The starting design was a 118-residue nanobody (VHH) directed against a ParB/Sulfiredoxin domain-containing protein, and it could not be placed on that target with confidence. All structures and binding outcomes described here were computed rather than measured.

Target sequence: MKVELVAIEWLRAHEETRPKKVRELAKITKKWGCYTKPLLVDRESGSILDGHHRHAVGHILNLVRLPVVLFDYLEDDSITVEPWPNCGLETLTKQDIVQMSISDELYPPKTSRHTTSWNSPPIAESLERLAKSND

Starting nanobody: QVQLVESGGGLVQAGGSLRLSCAASRSFQSYPFYGWYRQAPGKQRELVADIWIGGFIDYADSVKGRFTIARDNAKNTAYLQMNSLKPEDTAVYYCNAVSLDSRIKELWGQGTQVTVSS

Predicted structure:
């Protein structure tokens, strides 16, 4: 799986963020000057599978692209989703995730949990590069 | 739809002061983040100051001790008090606000010109 840079406006959240976590992540991201972990994203819909706080940080830092890994989510058995314990849902499907991401609503924080066998390589995508529409 | 409106820019002599205001057009949404940016001709836009809900503030090194950012949540307004102005502070100043409570929205004002004459 390859890390790609995609337009931040193409990405679609399905879950709320926690403002305190966004602030803390934004501060450390500014200190590092780069992103160190890609977002996991559905190729077809732009749905964020993992990385909602990194998505919010991208907006806070006025970035125009974010580093992602694109999955053929609905068809890829190597990535799975389930509800977090105590979130109030007994089941949660990939279709539910995509449907929420294209809606005008969001799940509360800590609702979906994605698990994948894919291991992210270390990355260092500079904020200077991410602030530009192209290379 | 919410809009940001900047005001308070103008022409001022070096050593003078200006107070910029940035008002959101609707009072029904909280913004955990406000930022002031500036862009001088031929230069890239730079962060001047930001303020988070909860009172956390950061300043660019070039303005520390001279500029003060504040917010009034009841009025959905952010302020930038600019003291001891220098000709190098001449720029268009932009207000930015980010909503995190629904789909993330970045709001930008149209900018207000600040010109500092020597």
């Amino acid at each position: 799986m390859k890390v790609e840079l995609v337009a931040i406006e193409w990405l679609r959240a399905h879950e709320e963020t926690r403002p305190k976590k966004v602030r803390e992540l934004a501060k450390i991201t500014k200190k590092w000057g780069c992103y160190t972990k890609p977002l996991l994203v559905d190729r077809e819909s732009g749905s964020i599978l993992d990385g909602h706080h990194r998505h919010a940080v991208g907006h806070i830092l006025n970035l125009v692209r974010l580093p992602v890994v694109l999955f053929d989510y609905l068809e890829d058995d190597s990535i799975t989703v389930e509800p977090w314990p105590n979130c109030g849902l007994e089941t949660l499907t990939k279709q539910d995730i995509v449907q929420m991401s294209i809606s005008d609503e969001l799940y509360p924080p800590k609702t979906s949990r994605h698990t994948t066998s894919w291991n992210s390589p270390p990355i260092a995508e500079s904020l200077e590069r991410l602030a530009k529409s192209n290379d | 739809q919410v809009q940001l409106v900047e005001s308070g820019g103008g022409l001022v002599q070096a050593g003078g002061s200006l107070r910029l205001s940035c008002a959101a057009s609707r009072s029904f949404q909280s913004y955990p983040f406000y930022g002031w940016y500036r862009q001088a001709p031929g230069k890239q836009r730079e962060l001047v100051a930001d303020i988070w809900i909860g009172g956390f503030i950061d300043y660019a090194d070039s303005v520390k001790g001279r500029f003060t950012i504040a917010r009034d949540n009841a009025k959905n307004t952010a302020y930038l008090q600019m003291n001891s102005l220098k000709p190098e502070d001449t720029a268009v100043y932009y207000c930015n606000a980010v909503s995190l409570d629904s789909r993330i929205k970045e709001l930008w004002g149209q900018g207000t010109q600040v010109t500092v004459s020597s």

Residues are numbered sequentially along each chain, not by an antibody scheme. Each design was made by mutating the nanobody that was the best design so far.

## Design 1: W52F/I104L

Our model estimated that W52F/I104L diminished binding. The mutations shrank an aromatic side chain in CDR2 and moved the branch point of an aliphatic one in CDR3. Neither parent nor variant had a reliable pose, so contacts could not explain the result.

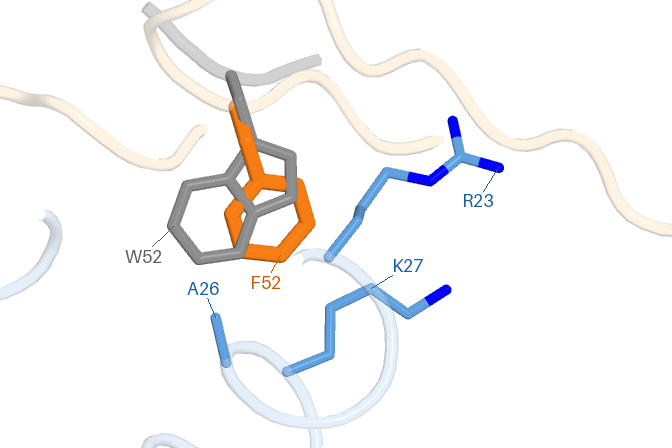
W52F near target Arg23, Ala26 and Lys27, with the old binder laid onto the new pose, the old side chain in gray, the new one in orange and target residues in blue. These views use one predicted model apiece and draw its polar contacts as dashes; the description keeps to bonds found in a majority of the models.

## Design 2: E106P

Predicted affinity for the E106P variant went down. Proline removed a negative charge and restricted the CDR3 backbone, but the nanobody's placement remained too uncertain to suggest a cause. The starting design was retained.

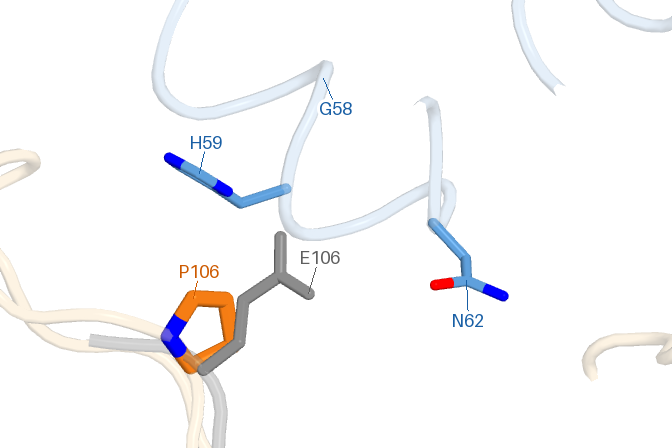
E106P with target Gly58, His59 and Asn62.

## Design 3: G54D/E106K

In mutant G54D/E106K, predicted target binding was greatly enhanced, and a well-defined pose emerged. In CDR2, Asp54 formed a salt bridge with target Arg23, using a carboxylate that glycine lacked. In CDR3, Lys106 reversed the original charge, lay against target His59 and hydrogen-bonded to it. Either mutation, or both, could have anchored the nanobody. Both were carried forward.

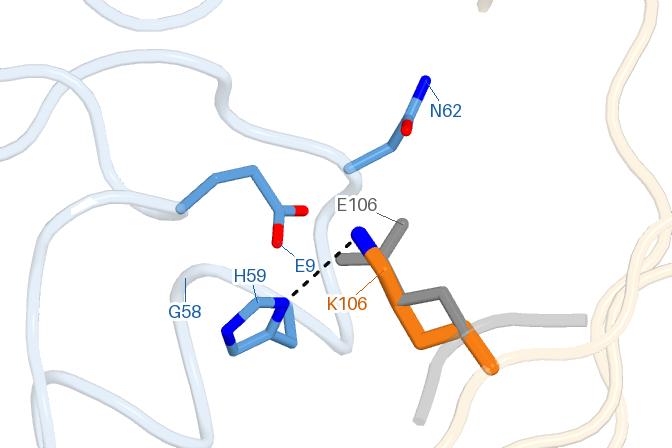
E106K with target Glu9, Gly58, His59 and Asn62.

## Design 4: W52F

Per the model, binding after W52F moved sharply downward relative to the best design so far. Trp52 in CDR2 had rested against target Val22, Arg23 and Ile60, whereas phenylalanine reached only the last two. Framework Tyr37 and CDR3 Lys106 also switched their hydrogen bonds to target Asn62, leaving the target's Ile60 backbone and His59, respectively. The larger indole ring was probably needed to span this patch.

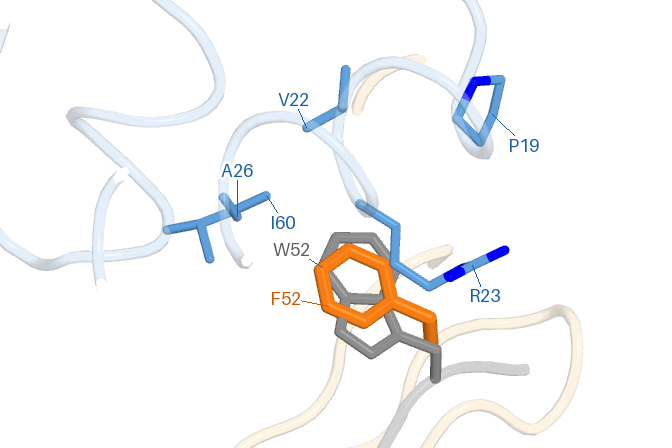
W52F with target Pro19, Val22, Arg23, Ala26 and Ile60.

## Design 5: D101S/R103M

D101S/R103M greatly weakened predicted binding to the target. In CDR3, Arg103 had hydrogen-bonded to the backbone of target Ala13, Met100, Ser101, Ser103 and Glu105 while lying against target Leu106. Methionine, whose side chain cannot donate hydrogen bonds, only grazed target Arg12. Binder position 101 made marginal contact before and after. The pose shifted, and binder Asp58 lost its salt bridge to target Lys30. Loss of the arginine network was the likelier cause, although the two mutations were not separated.

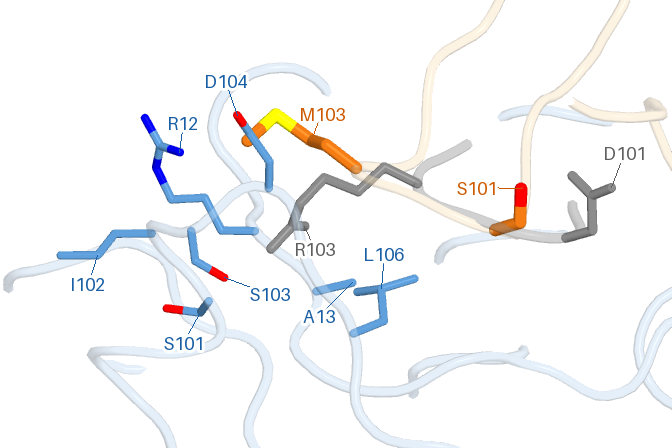
D101S/R103M with target Arg12, Ala13, Ser101, Ser103, Asp104 and Leu106.

## Design 6: D50H

Our model estimated that D50H greatly diminished binding. Asp50 in CDR2 had formed a salt bridge with target Lys30, while histidine merely brushed target Ile60. A bulkier, largely neutral ring appeared to be a poor substitute for a carboxylate facing lysine.

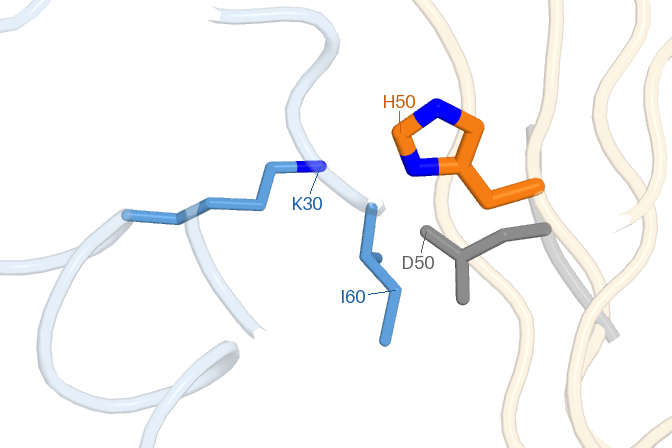
D50H with target Lys30 and Ile60.

## Design 7: S102V

Predicted affinity for the S102V variant fell. Ser102 in CDR3 had made only glancing contact with target Leu106, and valine added an equally faint one with target Asp104. Elsewhere, binder Tyr37 and Leu100 lost their packing against target Asn62 and Pro19, respectively. The branched side chain may have disturbed how the loop sat while offering little in return.

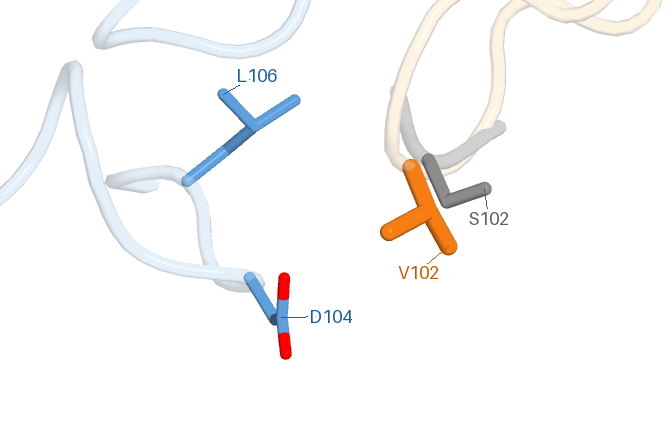
S102V with target Asp104 and Leu106.

## Design 8: D54V

In mutant D54V, computed target binding was severely diminished. Valine removed the CDR2 charge that had paired with target Arg23, and the nanobody could no longer be placed reliably. Because binder Lys106 was still present, the result suggested that Asp54 mattered in its own right.

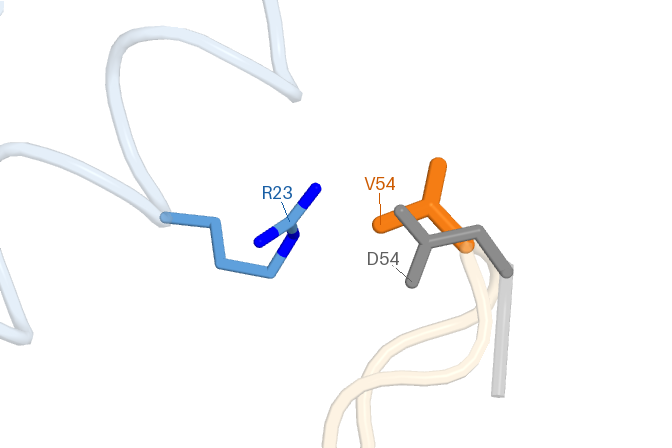
D54V beside target Arg23, with the variant laid onto the earlier design's pose.

## Design 9: S102I/R103I

Per the model, S102I/R103I moved binding far below that of the best design so far. Ile102, like serine, scarcely reached target Leu106. Ile103 leaned on target Asp104 but replaced none of the arginine's hydrogen bonds to the target backbone, and binder Lys106 lost its bond to target His59. Hydrophobic contact again seemed unable to replace the polar network, though Ile102 may have shared in the loss.

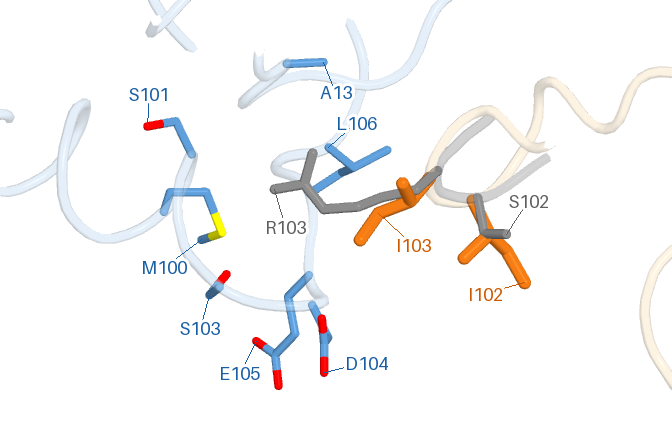
S102I/R103I with target Ala13, Met100, Ser101 and Ser103 through Leu106.

## Design 10: I104L

I104L was predicted to weaken binding greatly. Ile104 in CDR3 had sat against target Ala56 and His59. Leucine contacted target His55 and Ala56 instead, and the hydrogen bond from binder Lys106 to target His59 disappeared. Since the two side chains are the same size, this target helix appeared sensitive to their shape.

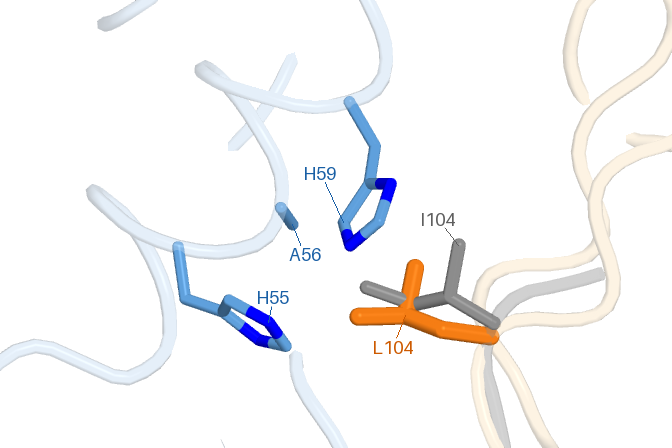
I104L with target His55, Ala56 and His59.

## Design 11: D50N

Our model estimated that D50N reduced binding by a wide margin. Asparagine kept roughly the shape of aspartate but lost the salt bridge to target Lys30 and held no stable target contact. Binder Lys106 also lost its hydrogen bond to target His59, and added packing by binder Asp54 and Ile104 did not compensate. Together with D50H, this pointed to a need for negative charge at this CDR2 position.

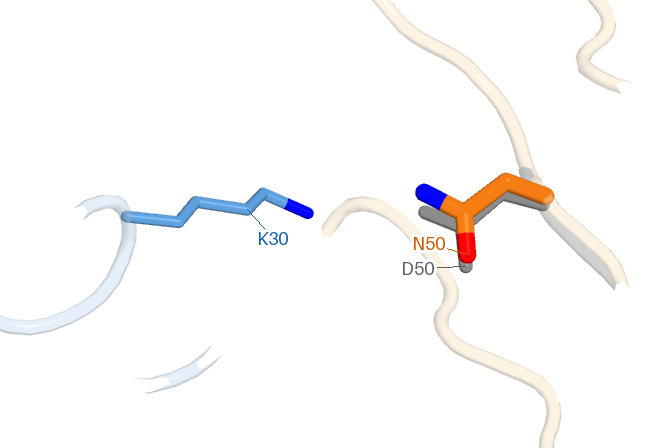
D50N with target Lys30.

## Design 12: S102G

Predicted affinity for the S102G variant went up. Serine had skimmed target Leu106, and glycine only skimmed target Glu16 and Leu106, so direct contact did not explain the gain. Binder Asp54 now also packed against target Arg23, while binder Asp101 came near the like-charged target Glu16. Glycine's small size and backbone freedom may have let CDR3 settle more favorably. S102G was carried forward alongside G54D/E106K.

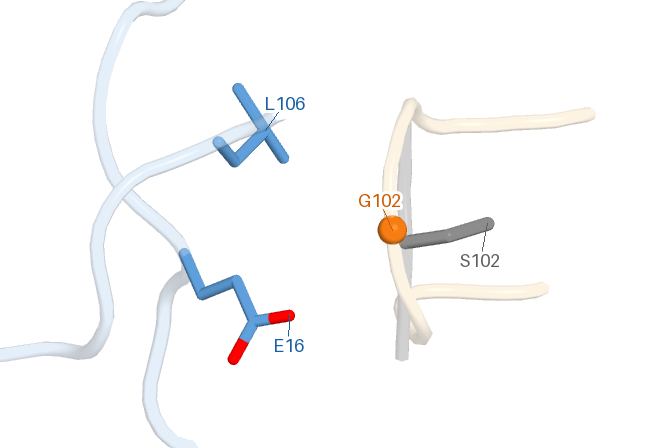
S102G with target Glu16 and Leu106.

## Design 13: D54F

In mutant D54F, modelled target binding was diminished. Phenylalanine gave up the salt bridge and packing with target Arg23 and lay against target Pro19 and Lys20. Binder Asp58 took over the pairing with target Arg23 at the cost of its bridge to target Lys30. These substitute contacts may explain why the penalty was milder than for D54V, although the two variants had different parents.

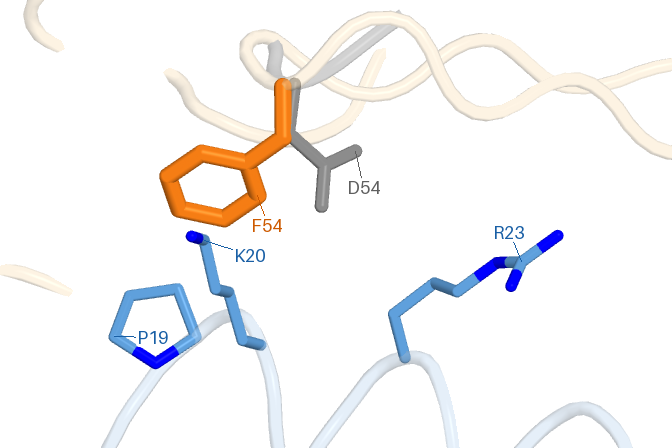
D54F with target Pro19, Lys20 and Arg23.

## Design 14: R103S

Per the model, binding after R103S dropped steeply from the best design so far. The short serine made none of the arginine's hydrogen bonds to the target backbone and kept only slight contact with target Leu106. Removing a positive charge near target Arg12 did not offset this. As a single mutation, R103S isolated the importance of binder Arg103 that the earlier double mutants had suggested.

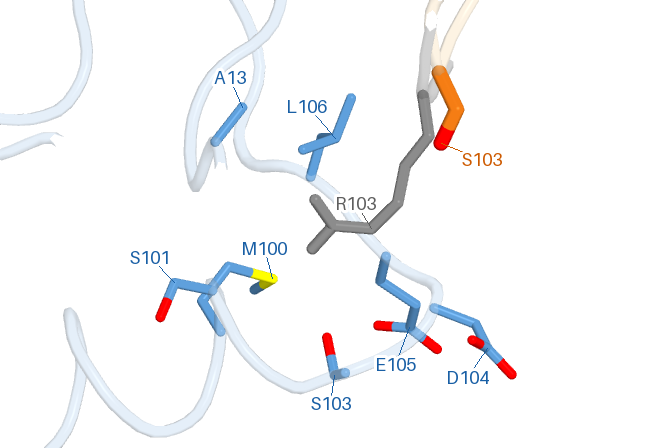
R103S with target Ala13, Met100, Ser101 and Ser103 through Leu106.

## Design 15: G102H

G102H weakened predicted binding to the target. Histidine kept a faint contact with target Leu106 but not with target Glu16, so its ring gained no real packing. Binding fell even though binder Asp101 was no longer close to target Glu16. As with valine, the cost may have come from loop geometry, since the contacts explained little.

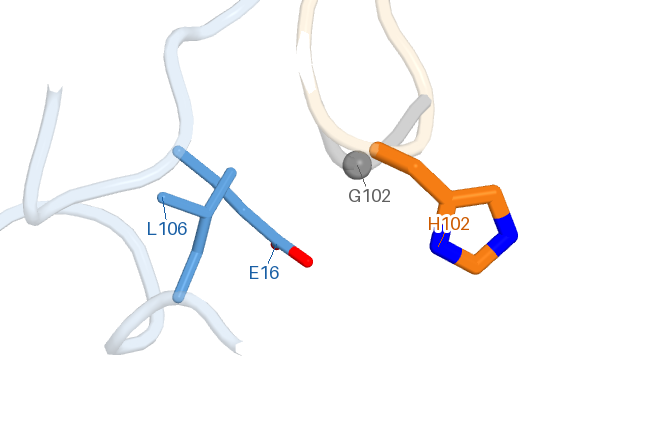
G102H with target Glu16 and Leu106.

## Design 16: V98Q/L100T

Our model estimated that V98Q/L100T strongly diminished binding. In CDR3, Gln98 kept valine's contact with target Ile60, packed against target His59 and hydrogen-bonded to its backbone. Thr100 made a backbone hydrogen bond to target Thr17 and kept leucine's contact with target Val22, but not with target Pro19. Binder Asp54 also lost its packing against target Arg23. The new hydrogen bonds may not have repaid the cost of burying polar groups on a hydrophobic surface, though neither mutation was tested alone.

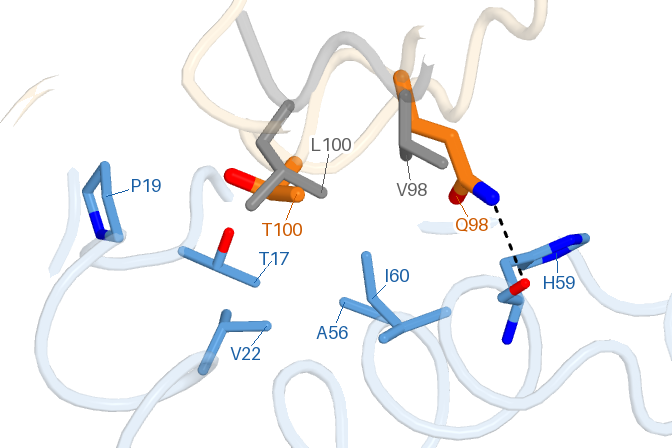
V98Q/L100T with target Thr17, Pro19, Val22, Ala56, His59 and Ile60.

## The final design and the target's preferences

The best design overall was Design 12, which carried G54D/S102G/E106K. It had a confidently modelled interface and was predicted to bind far better than the starting nanobody.

Final nanobody: QVQLVESGGGLVQAGGSLRLSCAASRSFQSYPFYGWYRQAPGKQRELVADIWIDGFIDYADSVKGRFTIARDNAKNTAYLQMNSLKPEDTAVYYCNAVSLDGRIKKLWGQGTQVTVSS

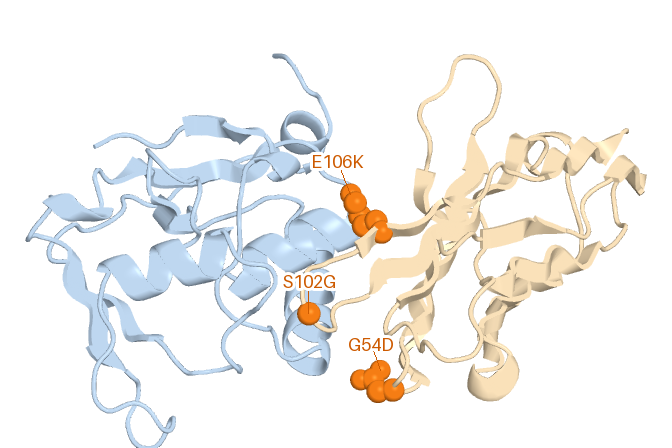
The whole final complex, with the target in pale blue, the binder in pale orange and the side chains that differ from the start as orange spheres.

The predictions favored an acidic CDR2 facing the target's basic residues, with binder Asp50 and Asp58 paired to target Lys30 and binder Asp54 to target Arg23. In CDR3, they favored Arg103, whose long side chain offered several hydrogen bonds to the target backbone, preceded by a small, flexible Gly102. Binder Lys106 engaged target His59, although its contribution was never isolated.

Hydrophobic positions appeared to need a close match in shape. The model preferred the broad ring of binder Trp52 across target Val22, Arg23 and Ile60, and the beta-branched binder Ile104 against target Ala56 and His59. It also preferred the binder's nonpolar Val98 and Leu100, as a pair, over target Pro19, Val22 and Ile60. The binder's aromatic Phe33, Tyr37, Phe56 and Trp108 completed the interface but were not varied.

In the binder, the predictions argued against neutralizing Asp50 or Asp54, replacing Arg103, adding bulk at position 102, or making positions 98 and 100 polar together. Even the conservative mutations W52F and I104L were strongly disfavored.